# Substitutions in a minibinder against thioredoxin

The target is a thioredoxin from Chromatiales, or possibly one domain of it.

Target sequence: MTLLPPVVVADARFDLDSYKGKVVYVDFWASWCTPCRASFPFMQSLAEEYGDSLQIVAINVDKNRADADRFLERFNINFDIVYDSEGVLAQSFEVKGMPTSYLYNREGQLISYHIGFRNKDIGELESAIARTINDQE

Starting binder: VPLTKLDAEIFAELVREFARDNGEDPDNVMSFILYQVEMRVEDGKDPLGRFIRYARARGVEVDPDALRNDSEYRRYFQ

The two are predicted to dock like this:
Amino acid sequence: MTLLPPVVVADARFDLDSYKGKVVYVDFWASWCTPCRASFPFMQSLAEEYGDSLQIVAINVDKNRADADRFLERFNINFDIVYDSEGVLAQSFEVKGMPTSYLYNREGQLISYHIGFRNKDIGELESAIARTINDQE
Amino acid sequence: VPLTKLDAEIFAELVREFARDNGEDPDNVMSFILYQVEMRVEDGKDPLGRFIRYARARGVEVDPDALRNDSEYRRYFQ
Repeated sequence: MTLLPPVVVADARFDLDSYKGKVVYVDFWASWCTPCRASFPFMQSLAEEYGDSLQIVAINVDKNRADADRFLERFNINFDIVYDSEGVLAQSFEVKGMPTSYLYNREGQLISYHIGFRNKDIGELESAIARTINDQE
Repeated sequence: VPLTKLDAEIFAELVREFARDNGEDPDNVMSFILYQVEMRVEDGKDPLGRFIRYARARGVEVDPDALRNDSEYRRYFQ
């Protein structure tokens, strides 16, 4: 199996159905979101650990793309970035705050939904992801 | 009238105090408030509505439209 490189998507074209067959972790973020600075290293480590078993999609809601790009310069991004500057995806998911993350199984079913990001949340999030990846029996 | 750096500092300190008074993480509360300002959440949902009342009780009027229309203000949090 050939591992495809991470893809930065220049517009808000995101379709969860295009990821069917993969466990998907969706994270909504913004450049002004201080807790998002902690969630990015977490997502980097997940991408390294799970490779093709986990699709990570970080959806940005900044109105100004340059602010998002400046934020990203702090990190070695190894997962997909989607820009949602018009807020269409955030509205469709009914995102009420930042960050917010969603975990989907390989059939596109929502497994967990998490609002905010604190260091104490990492263990629970890791466990849910591992179970979802392994629970394909 | 553009918001000043002092206005941004007063806002940020009030949010941190508000979060602590409610037993919540200040960084996550700030992120929610800024998101609600950006997305024009107007139904009085927590935390924005409660924060506006909290600030007013302390003599500070928070105007979400002014914050949203001043992109310089958000850079204090980037």

Every structure and effect described here is a model's prediction, and no binding was measured.

## S31N and Q36V

The starting binder is the first template, and both substitutions fall in its second helix. S31 rests against target P35 and hydrogen-bonds to the backbone of target M98, while Q36 only grazes target K96. Make S31N and Q36V together, and predicted binding drops sharply. The model can no longer place the binder reliably. Asparagine may be too large for the serine's spot, but this design cannot separate the two changes.

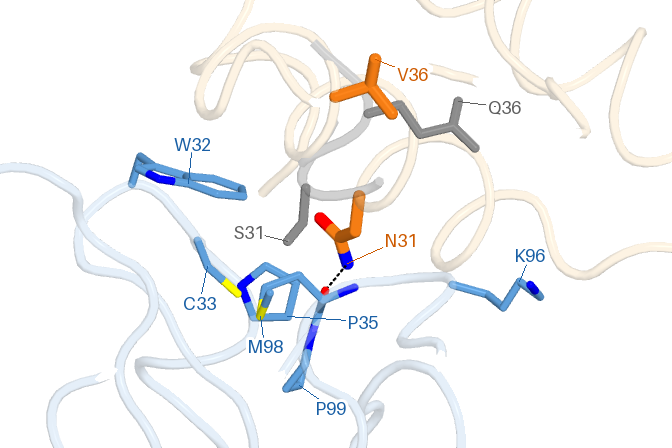
S31N and Q36V near target P35, K96 and M98, with old side chains in gray, new ones in orange and target residues in blue. The close-ups each come from a single predicted structure, whose polar contacts are dashed; some don't hold up in repeat predictions, and the text doesn't count them.

## R75E

In the binder's fifth helix, R75 forms a salt bridge with target D67 but also sits near the positive target R70. R75E is predicted to bring neither gain nor loss, so the template stays. E75 finds no lasting partner, and binder R74 and Q78 lose touch with target W32. Giving up an attraction along with a repulsion may roughly cancel out.

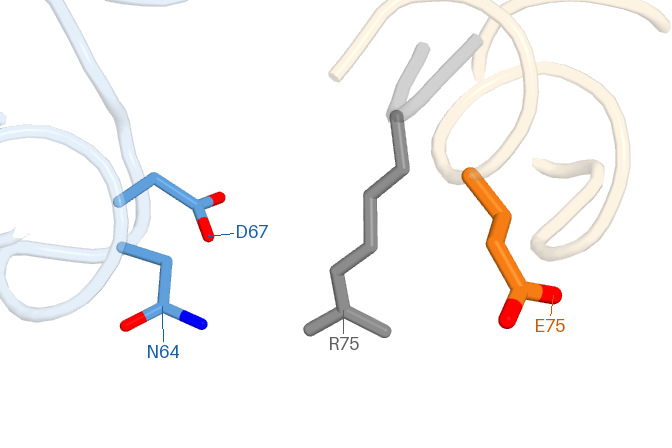
R75E beside target N64 and D67.

## S31H

This design changes only S31, the serine between target P35 and the M98 backbone. For S31H, the computed result is a large loss relative to the template, with no dependable binding mode. A histidine ring probably cannot fit where the small hydroxyl reaches the target's main chain.

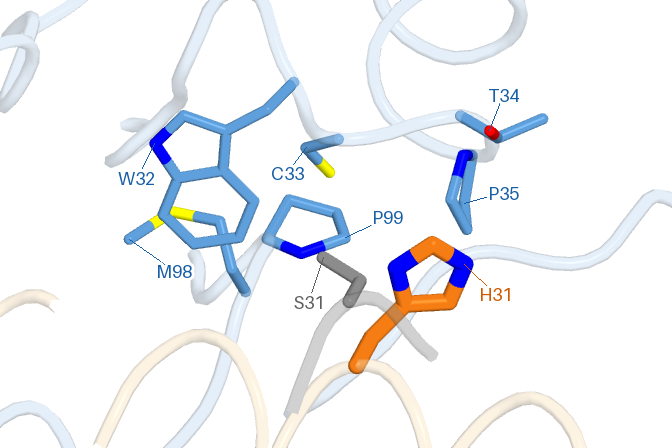
S31H near target W32, C33, P35 and M98.

## Y35Q

Binder Y35, in the second helix, lies against target W32 and the stretch from V95 to M98, and hydrogen-bonds to the V95 backbone. With Y35Q, modelled binding would be severely compromised. No convincing complex emerges. Glutamine can still form hydrogen bonds, but it likely lacks the reach and the broad ring needed to cover this patch.

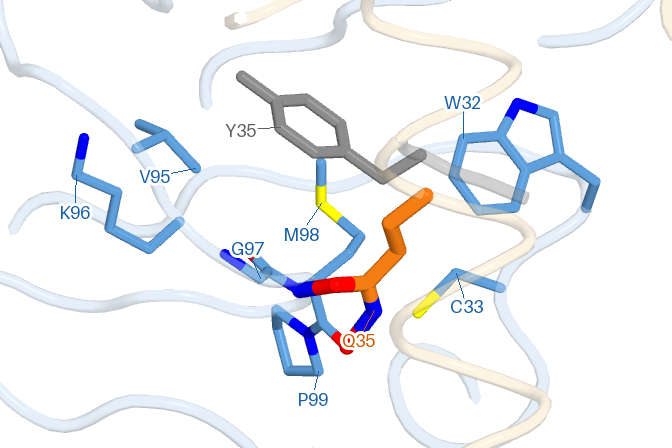
Y35Q with target W32 and V95 through P99.

## S31G

Glycine strips away the side chain that binder S31 presents to target P35 and M98. Following S31G, the predicted complex is far less stable, and the binder's position becomes uncertain. Being small is apparently not enough here. Glycine has no hydroxyl, and its flexibility may also loosen the helix.

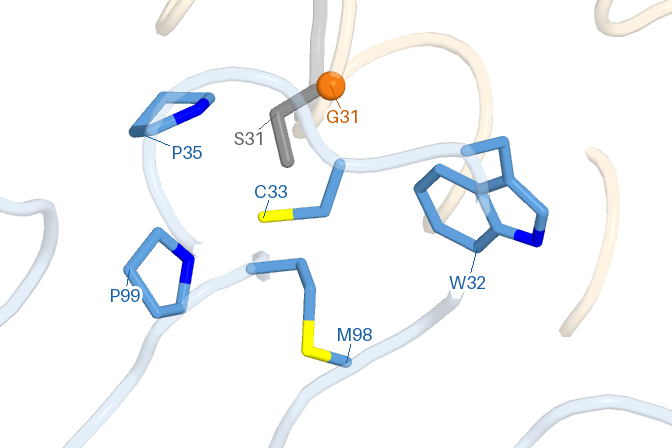
S31G laid onto the template's pose, near target C33, P35 and M98.

## F32V

Binder F32, also in the second helix, covers target G97 and I115. Swap it for valine, and predicted binding goes down. V32 touches target K96 and G97 but misses I115, and binder D27, R74 and Q78 each lose a contact too. The short, branched side chain may fill this space poorly, and valine is not well suited to helices.

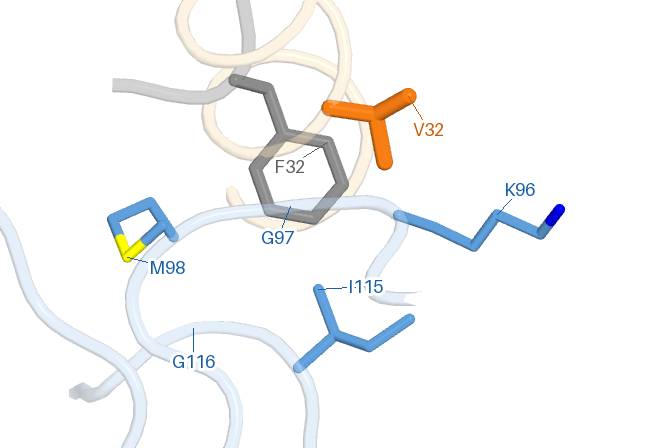
F32V near target K96, G97 and I115.

## N28F

Early in the second helix, binder N28 leans on target P35 and hydrogen-bonds to the backbone of target F117. The N28F variant is expected to bind far worse and is dropped. The model finds no trustworthy arrangement for it. Phenylalanine cannot supply that hydrogen bond and probably crowds the site as well.

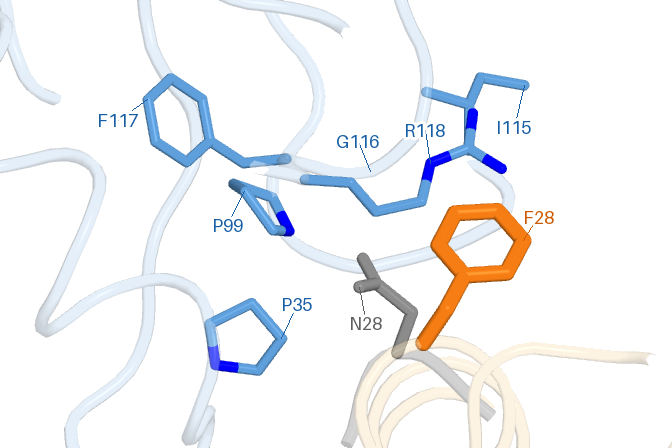
N28F among target P35, P99, G116 and F117.

## E38Q

Binder E38, further along the same helix, sits against target K63. For E38Q, the prediction is a gain, and this design becomes the template.

Q38 keeps the K63 contact and adds hydrogen bonds to target W32 and the V61 backbone. Unlike a carboxylate, an amide can donate a hydrogen bond as well as accept one, which plausibly explains the improvement. Elsewhere, binder M39 now meets target Q91. Binder S31 rests against target M98, but loses its hydrogen bond there and its contact with target P35.

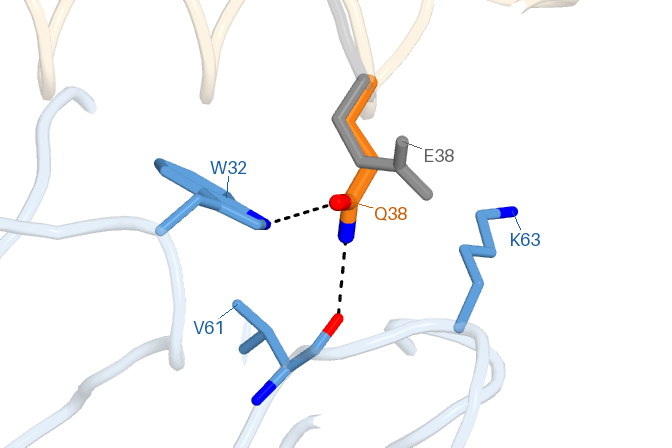
E38Q with target W32, V61 and K63.

## Y35F

In the new template, binder Y35 touches target W32, A90 and V95 through M98, and still bonds to the V95 backbone. If only its hydroxyl were removed, as in Y35F, predicted binding would suffer. F35 keeps much of the hydrophobic contact and picks up target V61, but loses K96, G97 and the hydrogen bond. The hydroxyl seems to hold the ring in place.

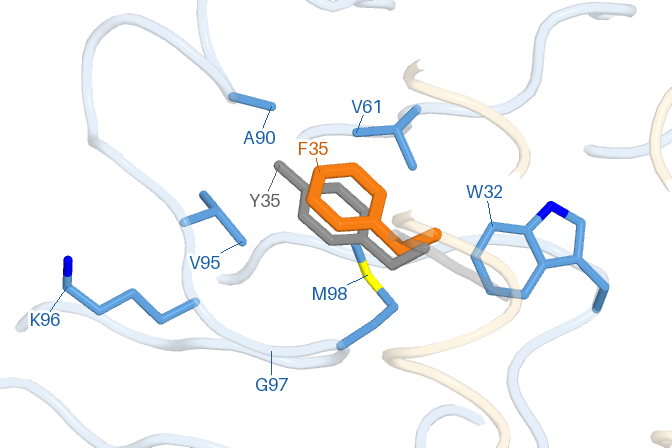
Y35F near target W32, V61, A90, V95 and M98.

## S31G on the E38Q template

Binder S31 now nestles against target C33 and M98. With glycine in its place, the modelled complex is much less stable. The binder shifts, and G31 merely brushes target W32. Binder D27 leaves target T34 and P35, while binder N28 trades its bond to the target's F117 backbone for one to M98. Serine appears to help seat the whole helix, even where its own hydrogen bond is absent.

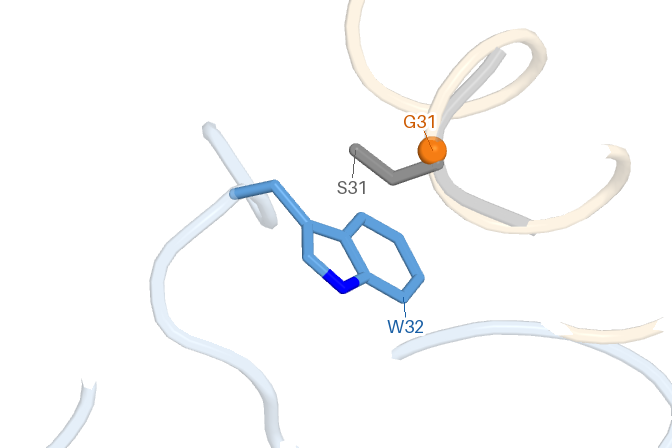
S31G near target W32, with the old binder laid onto the new pose.

## D25W

Binder D25 lies in a loop before the second helix, against target R118. Put tryptophan there, and predicted binding falls steeply. The model cannot settle on a complex. A small acidic residue is a natural neighbour for arginine, and the bulky ring may also distort the loop leading into the interface.

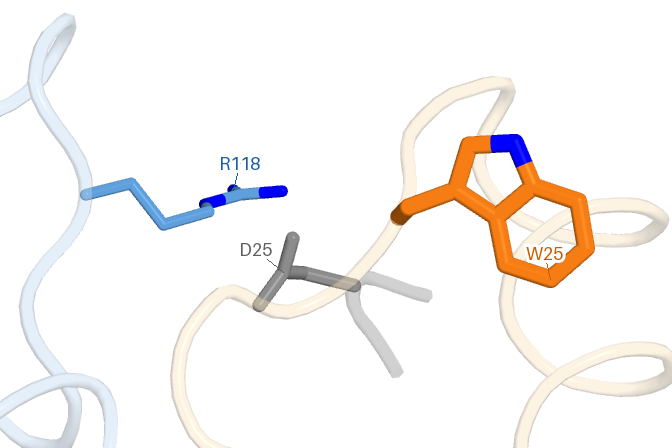
D25W laid onto the template's pose, beside target R118.

## F32N

In this template, binder F32 lies over target K96 and G97. F32N comes out level in predicted binding and is not carried forward. N32 gives up those contacts and hydrogen-bonds to the target's M98 backbone. That bond may make up for the missing ring, an option valine does not have.

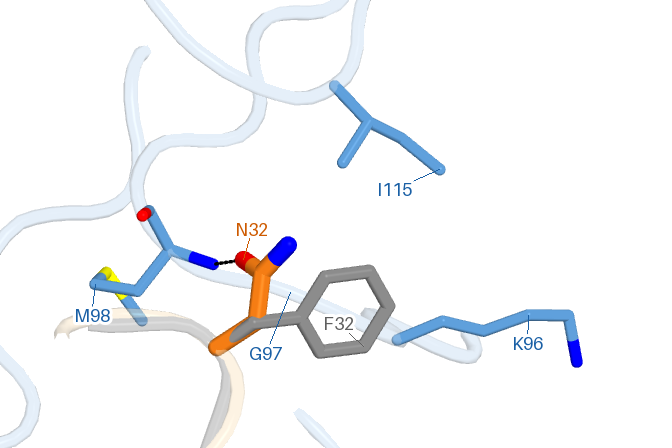
F32N near target K96, G97, M98 and I115.

## R74A

Binder R74, in the fifth helix, rests against target W32. Computed binding for R74A shows a gain, making it the new template. A74 still touches W32, so the contacts do not explain the difference. Alanine may simply provide that contact while steadying the helix and sparing the cost of ordering a long side chain.

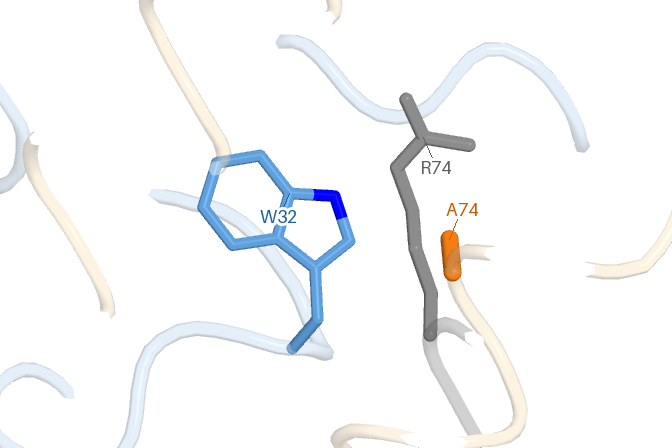
R74A beside target W32.

## Y35F on the R74A template

Binder Y35 again spans target W32 and V95 through M98, bonded to the V95 backbone. With Y35F in this setting, binding would probably be badly weakened. The ring touches target W32, A90, V95 and M98, but the hydrogen bond disappears, and binder F32 loses target I115. Taken with Y35Q, this suggests that the site needs both ring and hydroxyl.

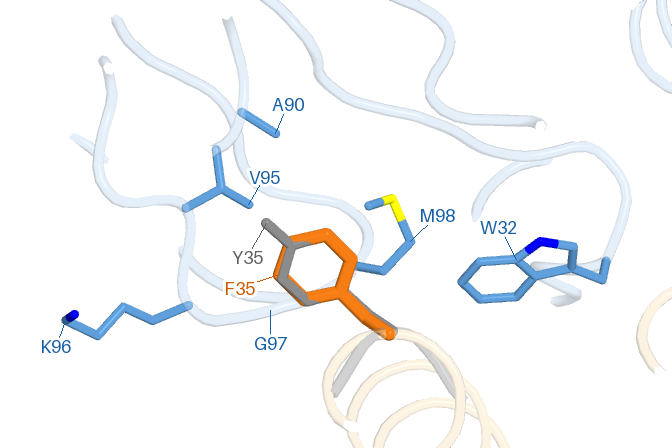
Y35F with target W32, A90 and V95 through M98.

## M39Q

Binder M39, at the end of the second helix, lies against target Q91. After M39Q, the predicted complex is less stable. Q39 makes no persistent contact with the target. Methionine's nonpolar chain likely settles against Q91 more readily than an amide that water can solvate well.

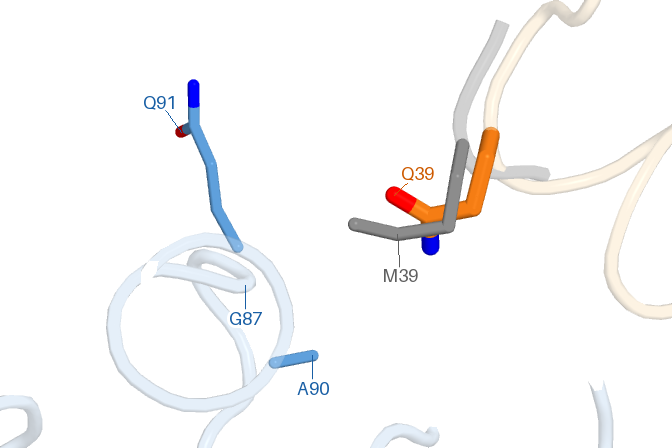
M39Q near target G87, A90 and Q91.

## N28L

Binder N28 now touches target P35 and R118 and bonds to the F117 backbone. Replace it with leucine, and modelled binding declines. L28 only skims target P35, M98, P99 and G116. Leucine is close to asparagine in size, so the loss points to the missing amide, which phenylalanine also lacks.

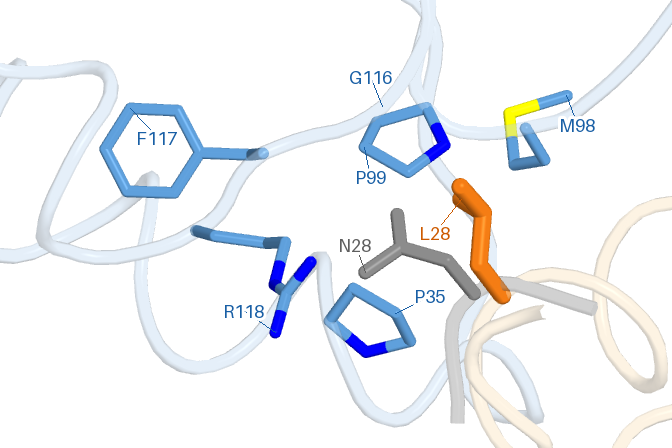
N28L near target P35, P99, G116, F117 and R118.

## D27G and F32Y

In the second helix, binder D27 touches target T34 and P35, and binder F32 covers target G97 and I115. The D27G and F32Y pair is predicted to leave binding about unchanged, and the template stands. G27 keeps only faint contact with P35, while Y32 lies over K96, G97 and I115. Both may be harmless, or one may offset the other.

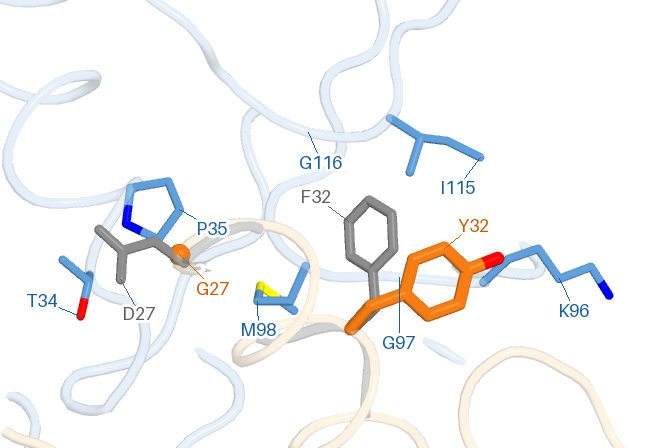
D27G and F32Y near target T34, P35, K96, G97 and I115.

## F77Y

Binder F77, in the fifth helix, has only glancing contact with target W32. For F77Y, the computed result is a loss relative to the template. Y77 has no consistent target contact. So small a change at the interface hardly explains the outcome, and the hydroxyl may instead disturb the binder's own packing.

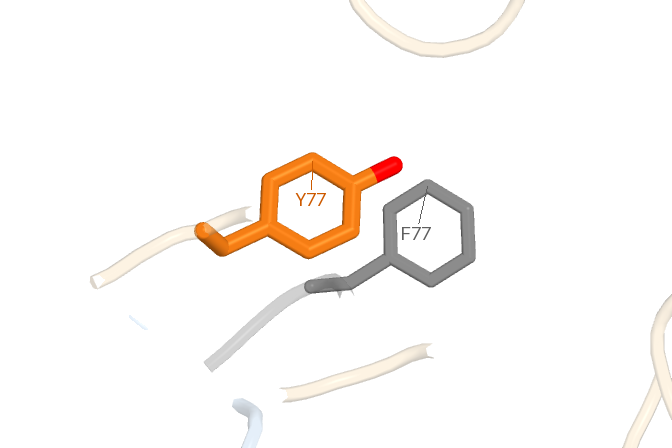
F77Y, with no target residue close enough to draw.

## A8P and R40G

Binder A8 is in the first helix and R40 is in a loop just past the second, and neither keeps contact with the target. If both A8P and R40G were made, predicted binding would improve, so the pair is kept. The new residues also stay clear of the target, though binder Q78 now rests against target D67. A subtle change in the binder's shape is possible, but the cause is unclear and neither substitution can be credited alone.

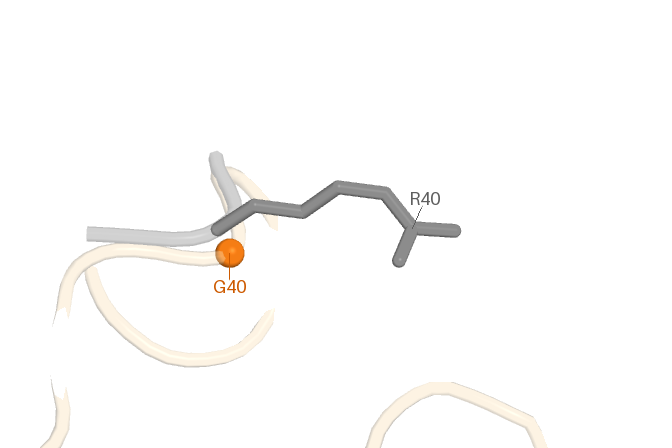
R40G, with no target residue close enough to draw.

## What this target wants from a binder

The best design carries A8P, E38Q, R40G and R74A. It is predicted to bind far better than the starting binder, and the model is confident in its interface.

Final binder: VPLTKLDPEIFAELVREFARDNGEDPDNVMSFILYQVQMGVEDGKDPLGRFIRYARARGVEVDPDALRNDSEYARYFQ

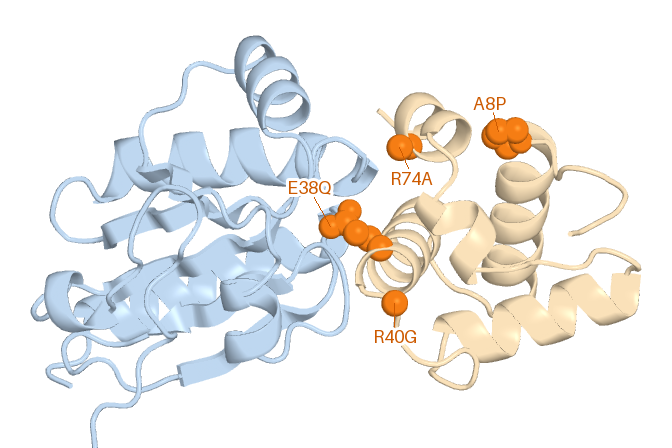
The final complex, with the target in pale blue, the binder in pale orange and the changed side chains as orange spheres.

The predictions favor a helix that lies beside target W32 and hydrogen-bonds to the target's exposed backbone. In the final model, four binder residues make those bonds: N28 to F117, S31 to M98, Y35 to V95, and Q38 to V61 as well as to W32 itself. Position 28 calls for a small amide, 31 for serine, 35 for tyrosine's ring and hydroxyl together, and 38 for glutamine over glutamate.

Around that core, the models favor D25 by target R118, M39 against target Q91, and alanine at 74. Binder L34 also touches target W32, but is never varied. Position 32 accepts phenylalanine, asparagine or, alongside D27G, tyrosine, and the R75 salt bridge appears dispensable.

The predictions argue against hydrophobic replacements at 28, bulk or glycine at 31, and losing either part of Y35. They also disfavor tryptophan at 25, valine at 32, glutamine at 39 and tyrosine at 77.